# Mutating a nanobody at the surface of a tyrosine phosphatase domain

A phenylalanine on a helix stood out in a binding site otherwise rich in lysines, arginines and acidic side chains. The site belonged to a tyrosine specific protein phosphatases domain-containing protein, and the binder was a nanobody.

Target sequence: MTDPIVLPLEKVRNPRDLGGYIGYEGRKVKMRRLLRTGKISDITPHDEKFLLNYGLTKIIDLRSPLECRKMPDSQIPGVDHIDLSISTDDNTKGGKKDLAKVFAVYRKDQYAGFRMMCDRYRSHVVKEHAQNSLHKILEVLANTENGAVLYHCSEGKDRTGIVTVMILYLLGVDMETIRQDYLYSNYMLNSYRAIRDQKMKEDGENLCFRANMRILGSVSDAFLDTSLIAIEKEFGGIDNYLREKVGVTPQLRDRLRELYLED

Starting nanobody: DVQLQESGGGSVQAGGSLTLSCTASGLFFFFQTFGWYRQAPGKERELIATIGVRGRIKYKDSVQGRFIITRDNTGDNTKSTVTLQMNRLKPEDTAVYYCNTEDWMDLTTTWGQGTRVTVSS

Here is the predicted structure of the unmutated complex.
């Protein structure tokens, strides 16, 4: 089985090039054009040099404004930084008190994190804000003649994963390949989850809490299927969703295929 | 960015007490573990106390029973204060004291600038 193309970055989690997947009419997705990662808040000089030499011209930050303020992206000279959040700061109120209530539930209810992730995945496709951002992301891609576009969220698994599903679908990549690319985030993030778990264990958190935090750090067929089933039931399927809610015209789709598929 | 400021250092006679403070500022202090370290001249920096998100406390044996770490997370998500009450101080406690914080969600570590403690005989 061919592994995904992993970028040799020191301080960026889950860094992958989407090149090489088979798309529309058997044409491969181009290398060095579409990059998916976790956040780029602590980039080293090595990582910066690598990305510039790899042709990076644009970064799309999918994170909420609060996430961006907490962990601002490194600024890379000559690279456009574009904020196109999938989620809003609807819960910027609340703060410590509300989070304490959530954590109290996680200590008692082993499924609370799973349900929260399912709710989040539905939200990422049904909310008008997310649909509008997805349209704008695709327009950025359609206006990028050369060079790489890197898009990311915090760990590069959920919001980044959903955006990747839509991009690869529009490029004509089959759904099983798309799903395997989505699920690969678990292998990319194994060490991250293990280190977090050890620290929570040392802090005295029980297994129930730690199980909830582990699922929040994971991807799952159930999460992706929550998005896809919502699209099917509420919007008549992914083709209709992309056309009617995201605003993907045949011209936009064909442009993306021209720019990101090999001849 | 998270920023840390230590305060409360100074000179004291053996047997005395000092309270060090470490104020963390920035966003999202819900996942922060705090530690106090010290470095005597010519020695390596050593961990002396930690306090976790749930308040789990650990001390180095040489300070157990004399030092008390506490954490105040009251207020919004932009500020947290950790203190180190140092009692029955000995000349061997003379060092520069550093606080640090580690966010176990993001796995990032931040260090303070340090505050000097001198314990005279």
């Amino acid at each position: 089985m061919t592994d995904p193309i992993v970028l040799p970055l020191e301080k960026v989690r889950n860094p992958r090039d989407l090149g090489g997947y088979i798309g529309y009419e058997g044409r491969k997705v181009k290398m060095r054009r579409l990059l998916r990662t976790g956040k780029i808040s602590d980039i080293t000089p090595h990582d910066e040099k690598f990305l510039l030499n790899y042709g990076l011209t644009k970064i799309i930050d999918l994170r909420s404004p609060l996430e961006c303020r907490k962990m601002p992206d490194s600024q890379i000279p000559g690279v456009d930084h574009i904020d196109l959040s999938i989620s809003t700061d609807d819960n910027t109120k609340g703060g410590k008190k509300d989070l304490a209530k959530v954590f109290a539930v996680y200590r008692k209810d082993q499924y609370a994190g799973f349900r929260m992730m399912c709710d989040r995945y539905r939200s990422h496709v049904v909310k008008e804000h997310a649909q509008n951002s997805l349209h704008k992301i695709l327009e950025v891609l359609a206006n990028t003649e050369n060079g790489a576009v890197l898009y990311h969220c915090s760990e590069g698994k959920d919001r980044t994963g959903i955006v990747t599903v839509m991009i690869l679908y529009l490029l004509g990549v089959d759904m099983e390949t798309i799903r395997q690319d989505y699920l690969y985030s678990n292998y990319m993030l194994n060490s991250y989850r293990a280190i977090r778990d050890q620290k929570m264990k040392e802090d005295g958190e029980n297994l129930c809490f730690r199980a909830n935090m582990r699922i929040l750090g994971s991807v799952s067929d159930a999460f992706l299927d929550t998005s896809l089933i919502a699209i099917e039931k509420e919007f008549g399927g992914i083709d209709n969703y992309l056309r009617e809610k995201v605003g993907v015209t045949p011209q936009l789709r064909d442009r993306l295929r021209e720019l990101y598929l090999e001849d | 960015d998270v920023q840390l400021q230590e305060s409360g250092g100074g000179s004291v006679q053996a047997g005395g007490s000092l309270t060090l403070s470490c104020t963390a500022s920035g966003l999202f202090f819900f996942f922060q573990t705090f530690g106090w370290y010290r470095q005597a001249p010519g020695k390596e920096r050593e961990l002396i106390a930690t306090i976790g998100v749930r308040g789990r406390i650990k001390y180095k044996d040489s300070v157990q029973g004399r030092f008390i770490i506490t954490r105040d997370n009251t207020g919004d998500n932009t500020k947290s204060t950790v203190t180190l009450q140092m009692n029955r101080l000995k000349p061997e406690d003379t060092a520069v004291y550093y606080c640090n914080t580690e966010d176990w969600m993001d796995l990032t570590t931040t260090w303070g600038q340090g505050t000097r403690v001198t314990v005279s005989s």

All structures and effects described here were computed, not measured. Residues were numbered sequentially along each chain, without an antibody numbering scheme. Each mutant was built from and compared with the reference, the best design up to that point.

In the starting model, the nanobody's first binding loop, CDR1, laid Phe31 against that helical phenylalanine, target Phe103. CDR2 met the target's acidic stretch from Glu202 to Glu205. CDR3 combined salt bridges to target lysines with packing along the helix bearing target Tyr192 and Lys199.

## Arg54→Gly/Leu107→Lys

Arg54→Gly/Leu107→Lys greatly reduced predicted binding. Binder Arg54 had formed a salt bridge with target Glu205, and binder Leu107 had rested against target Tyr192, Ile195 and Lys199. The mutant could not be placed reliably. Either losing the salt bridge or bringing a positive charge to a largely nonpolar patch could have been responsible.

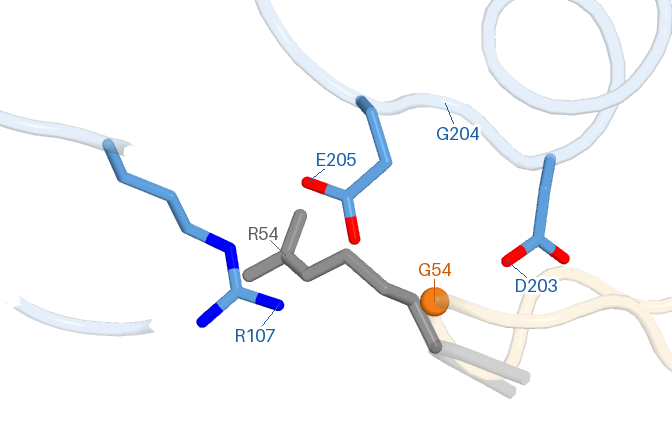
Arg54→Gly laid onto the reference pose near target Arg107, Asp203 and Glu205, with the old side chain gray, the new one orange and target residues blue. Each close-up shows one of several predicted models, with close polar atoms joined by dashes; the text counts only contacts that most of the models share.

## Arg54→Phe

Arg54→Phe gave a poorer predicted binder. The ring kept contact with target Asp203 and Glu205 and reached target Phe103 and Phe209, but the salt bridge to Glu205 and a backbone hydrogen bond to Asp203 disappeared. Aromatic packing apparently did not repay those polar losses, even though the mutation removed a positive charge from beside target Arg107.

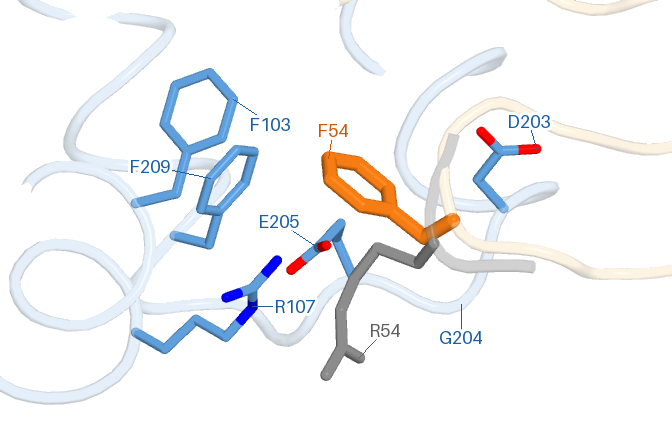
Arg54→Phe among target Phe103, Arg107, Asp203, Glu205 and Phe209.

## Arg54→Phe/Arg56→Val

Arg54→Phe/Arg56→Val came out behind in the prediction. Here binder Phe54 retained the backbone hydrogen bond to target Asp203, though it still offered no salt bridge. Binder Val56 touched Asp203 but lacked the arginine's hydrogen bond to the backbone of target Glu202. Both mutations withdrew positive charge from an acidic surface, a plausible cost.

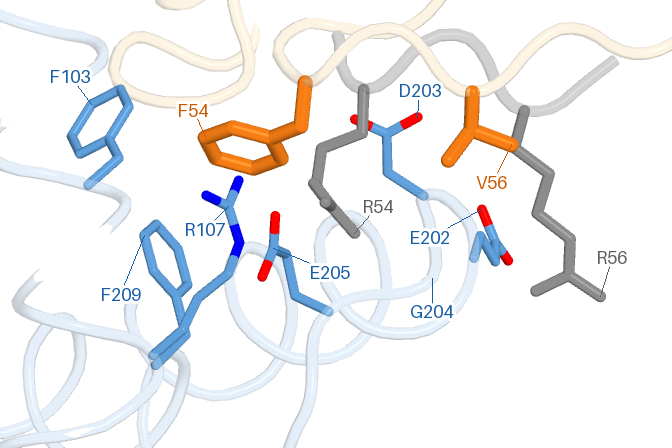
Arg54→Phe/Arg56→Val beside target Phe103, Glu202, Asp203, Glu205 and Phe209.

## Phe31→Met/Glu102→Tyr/Asp103→Leu

Phe31→Met/Glu102→Tyr/Asp103→Leu produced a much poorer predicted binder, with no dependable pose. In the reference, binder Glu102 and Asp103 had paired with target Lys199 and Lys70, respectively. The mutant gave up both charges as well as the ring that lay on target Phe103, so the loss could not be assigned to any one mutation.

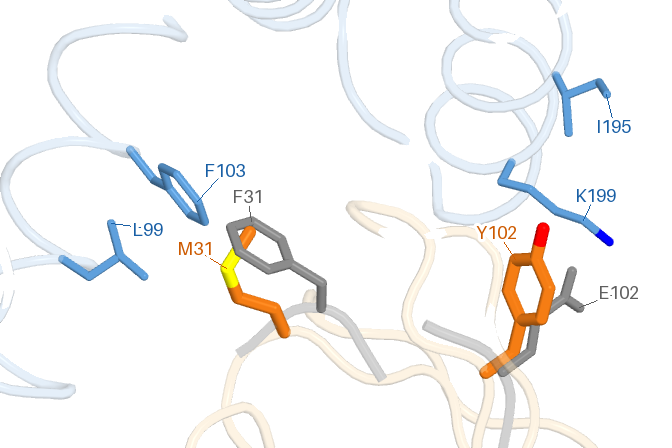
Phe31→Met/Glu102→Tyr with target Leu99, Phe103, Ile195 and Lys199.

## Phe28→Ala/Arg54→Pro/Arg56→Lys

With Phe28→Ala/Arg54→Pro/Arg56→Lys, predicted binding was sharply reduced and the pose became uncertain. Binder Phe28 had covered target Leu66 and Lys70, a surface alanine was probably too short to reach. Lysine preserved the charge at binder position 56, but proline at 54 could form no salt bridge and may have constrained CDR2 unfavorably.

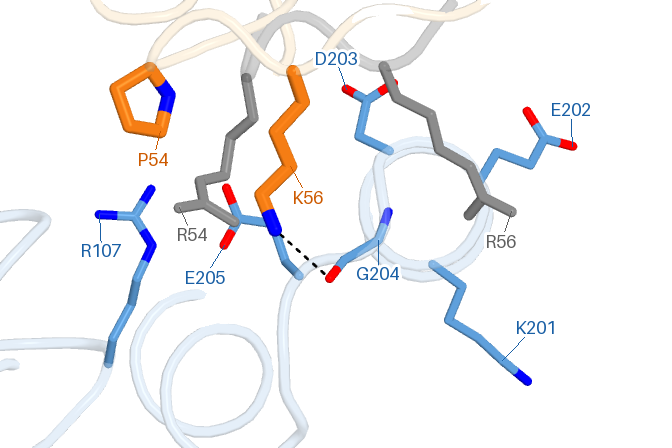
Arg54→Pro/Arg56→Lys with target Arg107 and the stretch from Lys201 to Glu205.

## Gly52→Arg/Arg56→Gln/Leu107→Ile

The Gly52→Arg/Arg56→Gln/Leu107→Ile mutant fell behind the reference in the prediction. Binder Gly52 had only grazed target Asp203, against which binder Arg56 also lay, and a long side chain at 52 may have crowded that spot. Isoleucine meanwhile altered the shape presented to target Tyr192 and Ile195. Without a reliable pose, the cause remained open.

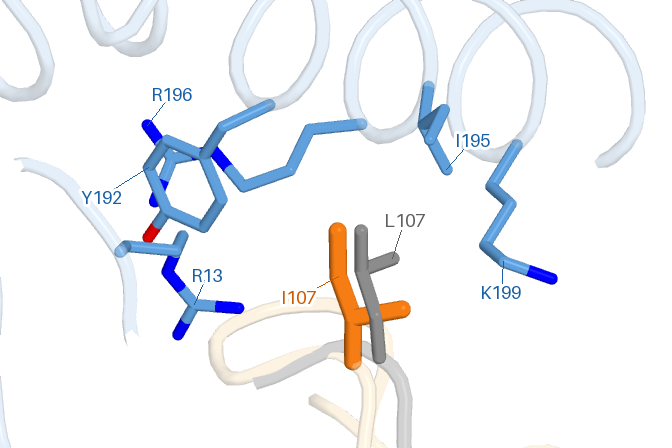
Leu107→Ile with target Arg13, Tyr192, Ile195, Arg196 and Lys199.

## Phe31→Val/Asp103→Glu/Asp106→Phe

Phe31→Val/Asp103→Glu/Asp106→Phe reduced predicted binding. Binder Val31 still reached target Phe103, but binder Glu103 lost the salt bridge to target Lys70 despite keeping its charge. Binder Phe106 retained a backbone hydrogen bond to target Arg13 while exchanging salt bridges with target Lys39 and Lys70 for contact with Met71. These lysines seemed to favor acidic partners of suitable reach.

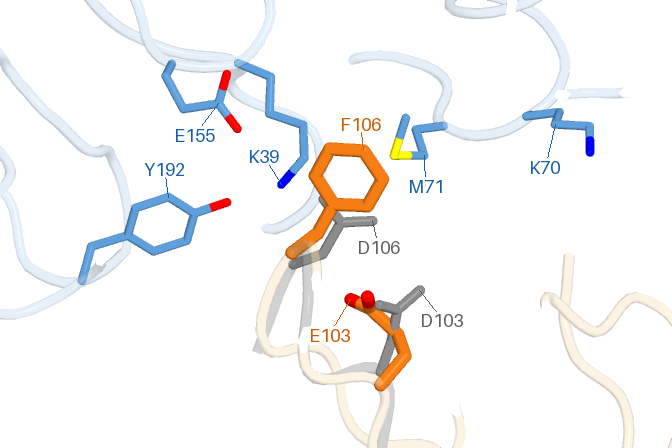
Asp103→Glu/Asp106→Phe with target Lys39, Lys70, Met71, Glu155 and Tyr192.

## Leu27→Val/Arg56→Tyr/Lys58→Ile

Leu27→Val/Arg56→Tyr/Lys58→Ile was a poorer predicted binder. Binder Leu27 had leaned on target Arg69 and Lys70, which the shorter valine no longer engaged consistently. Binder Tyr56 lay against target Glu202 and Asp203 without the arginine's hydrogen bond. Neither residue at binder position 58 made a lasting contact, leaving the other two mutations as likelier causes.

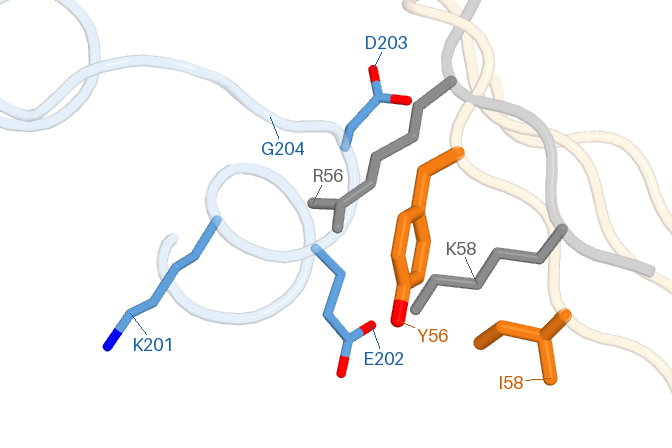
Arg56→Tyr/Lys58→Ile near target Lys201, Glu202, Asp203 and Gly204.

## Thr33→Ser

Thr33→Ser improved predicted binding, and this mutant became the reference. Neither side chain made a persistent target contact, so the effect was probably indirect. Binder Phe31 gained contact with target Met200 and binder Trp104 with target Asp203, while the losses included the salt bridge from binder Asp106 to target Lys39. Removing a methyl group may have let the neighboring loops settle differently.

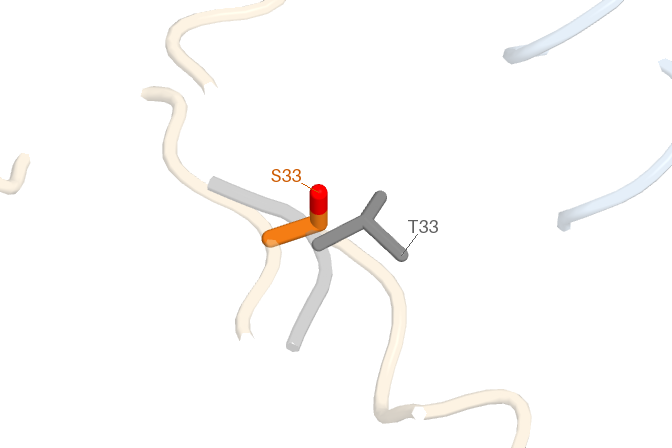
Thr33→Ser, with no target residue near enough to be drawn.

## Phe29→Leu/Arg54→Tyr

Phe29→Leu/Arg54→Tyr came out far behind in the prediction and lacked a trustworthy pose. Binder Phe29 had merely brushed target Lys96, whereas binder Arg54 had been paired with target Glu205. The result agreed with the earlier cost of an aromatic ring at position 54, although tyrosine was not tested alone.

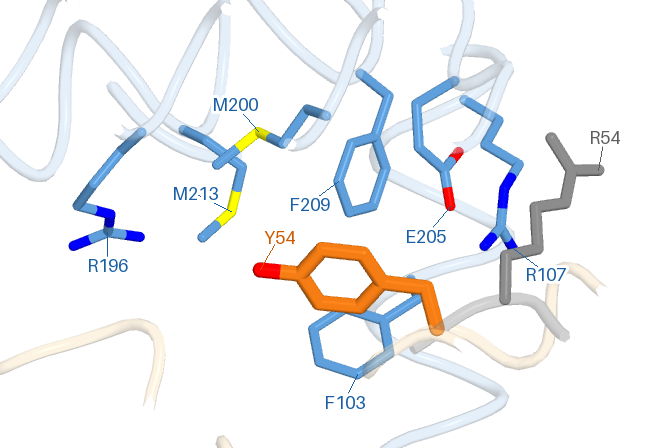
Arg54→Tyr with target residues including Phe103, Arg107, Glu205 and Phe209.

## Glu102→Ser

Glu102→Ser strongly reduced predicted binding. Binder Glu102 had lain against target Lys199 in a salt bridge, while the short, neutral serine found no stable partner. Binder Phe31 also lost contact with target Met200 and Met213. In this pose, the charge pair appeared to help hold more of the interface in place.

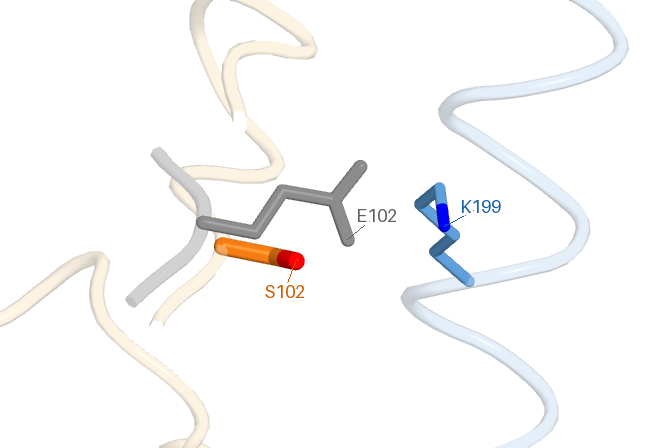
Glu102→Ser beside target Lys199.

## Arg54→Ser/Arg56→Pro/Glu102→Ser

Arg54→Ser/Arg56→Pro/Glu102→Ser came out ahead in the prediction, and all three mutations joined Ser33 in the reference. The nanobody shifted on the target. Binder Ser54 made backbone hydrogen bonds to target Arg107 and Glu205, added another hydrogen bond to Glu205 and touched target Phe209. Binder Pro56 settled against target Gly204 and Glu205, while binder Val53 reached target Phe103.

A small, neutral residue at 54 plausibly let CDR2 approach without repelling target Arg107, though its contribution was not separated from that of the proline. Binder Ser102 still lacked a steady partner. A mutation that was costly alone was thus tolerated here, probably because the shifted pose depended less on the salt bridge to target Lys199.

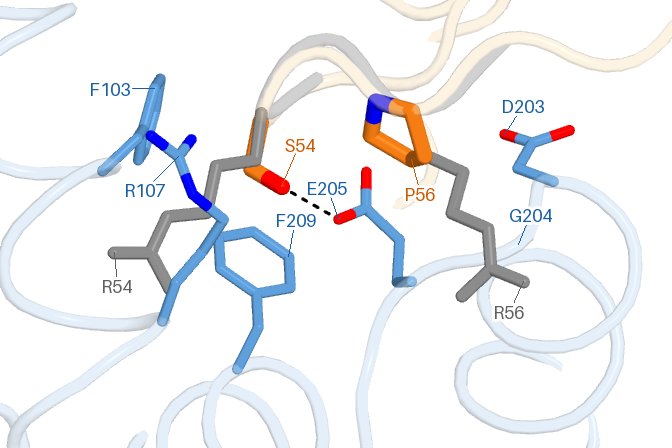
Arg54→Ser/Arg56→Pro near target Phe103, Arg107, Gly204, Glu205 and Phe209, with the earlier binder laid onto the mutant's pose.

## Phe29→Leu/Trp104→Met

Phe29→Leu/Trp104→Met gave a better predicted binder, and both mutations were carried forward. Binder Trp104 had contacted target Lys199 and Met200 and hydrogen-bonded to Asp203. Methionine instead lay along target Arg196 and Lys199, where its flexible chain may have suited their aliphatic stems.

Binder Leu29 gave up the phenylalanine's contact with target Leu66 and only skimmed target Leu99, but binder Asp1 and Phe28 gained backbone hydrogen bonds to target Lys70. Either mutation could have supplied the benefit.

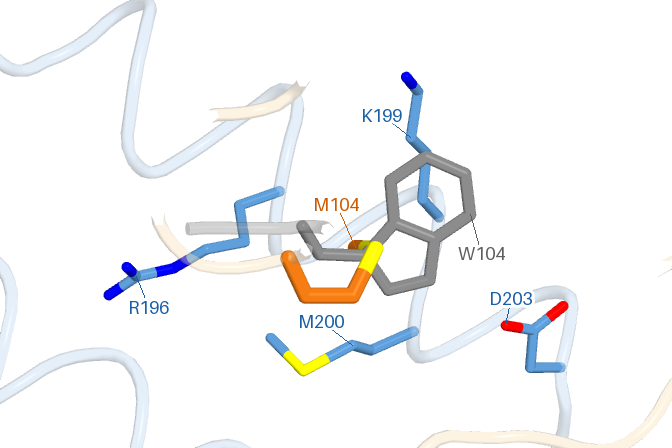
Trp104→Met among target Arg196, Lys199, Met200 and Asp203.

## Phe28→Gly/Gly52→Ala/Ser54→Ile

After Phe28→Gly/Gly52→Ala/Ser54→Ile, predicted binding was greatly reduced and no convincing pose emerged. The binder lost the ring that had covered target Leu66 and Lys70, along with the hydroxyl that had bonded to target Arg107 and Glu205. Added bulk at binder positions 52 and 54 may also have obstructed CDR2.

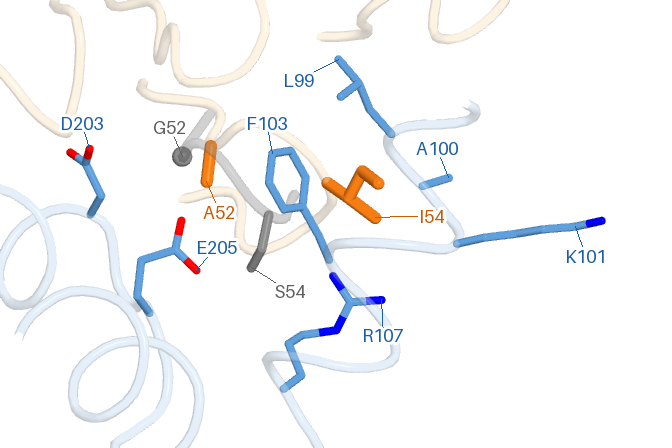
Gly52→Ala/Ser54→Ile laid onto the reference pose near target Phe103, Arg107, Asp203 and Glu205.

## Gly52→Phe/Asp106→Glu

Gly52→Phe/Asp106→Glu was a far poorer predicted binder, although both residues gained contacts. Binder Phe52 spread over target Asp203 to Glu205, and binder Glu106 traded the backbone hydrogen bond to target Arg13 for a salt bridge with Lys39 and contact with Met71. Elsewhere, binder Asp1, Phe30 and Ser54 lost their respective interactions with target Lys70, Gly94 and Phe103, suggesting a disturbed overall fit.

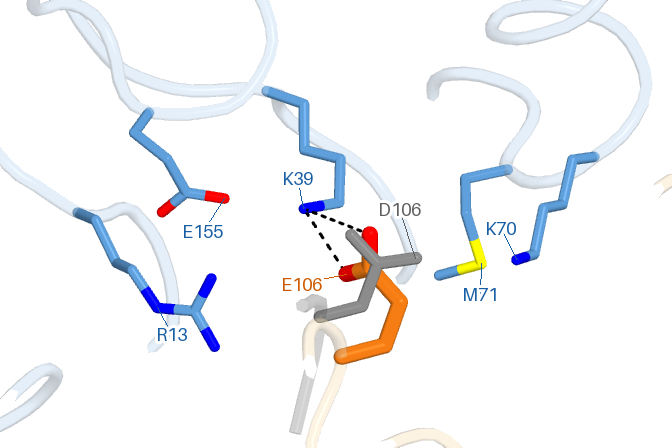
Asp106→Glu with target Arg13, Lys39, Lys70, Met71 and Glu155.

## Gly52→Leu

Gly52→Leu finished far behind in the prediction. Leucine pressed against target Asp203 and Glu205, which glycine had scarcely touched, and the same interactions of binder Asp1, Phe30 and Ser54 disappeared. This single mutation showed that a bulky nonpolar residue at 52 was enough to cause those losses, perhaps by wedging CDR2 against the acidic stretch.

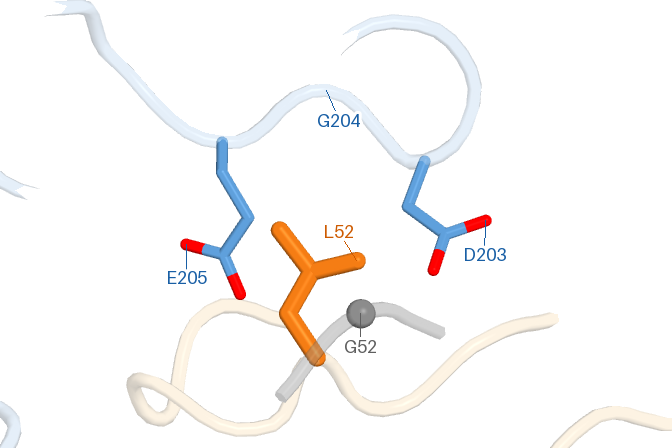
Gly52→Leu beside target Asp203, Gly204 and Glu205.

## Phe29→Leu/Thr33→Ser/Arg54→Ser/Arg56→Pro/Glu102→Ser/Trp104→Met

The best design overall carried these six mutations. It was a far better predicted binder than the starting nanobody, and its interface was modelled with confidence.

Final nanobody: DVQLQESGGGSVQAGGSLTLSCTASGLFLFFQSFGWYRQAPGKERELIATIGVSGPIKYKDSVQGRFIITRDNTGDNTKSTVTLQMNRLKPEDTAVYYCNTSDMMDLTTTWGQGTRVTVSS

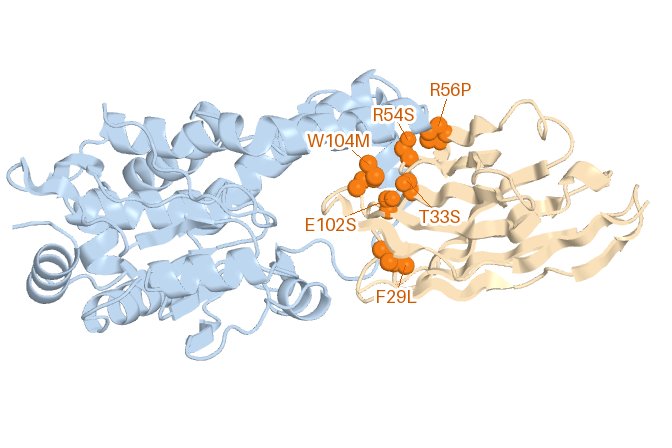
The final complex, with the target pale blue, the binder pale orange and side chains that differ from the start as orange spheres.

## What the predictions favored

In CDR1, the predictions favored large nonpolar side chains: binder Leu27 and Phe28 around target Leu66, Arg69 and Lys70, and binder Phe30 and Phe31 around target Leu99, Phe103 and Met213. In CDR3, binder Asp103 supplied an acid for target Lys70, while the nonpolar Met104 and Leu107 lined the target helix from Tyr192 to Lys199. Binder Met105 and Asp106 added backbone hydrogen bonds to target Tyr192 and Arg13.

In CDR2, the favored arrangement was compact, with glycine at 52, valine at 53 against target Phe103 and Phe209, a small hydrogen-bonding serine at 54 by target Arg107 and Glu205, and proline at 56.

The predictions argued most directly against bulk at binder position 52, an aromatic ring at 54, and removing Glu102 without the accompanying CDR2 changes. Shortening binder Leu27 or Phe28 and replacing Asp103 or Asp106 also looked unfavorable, although that evidence came only from combined mutations.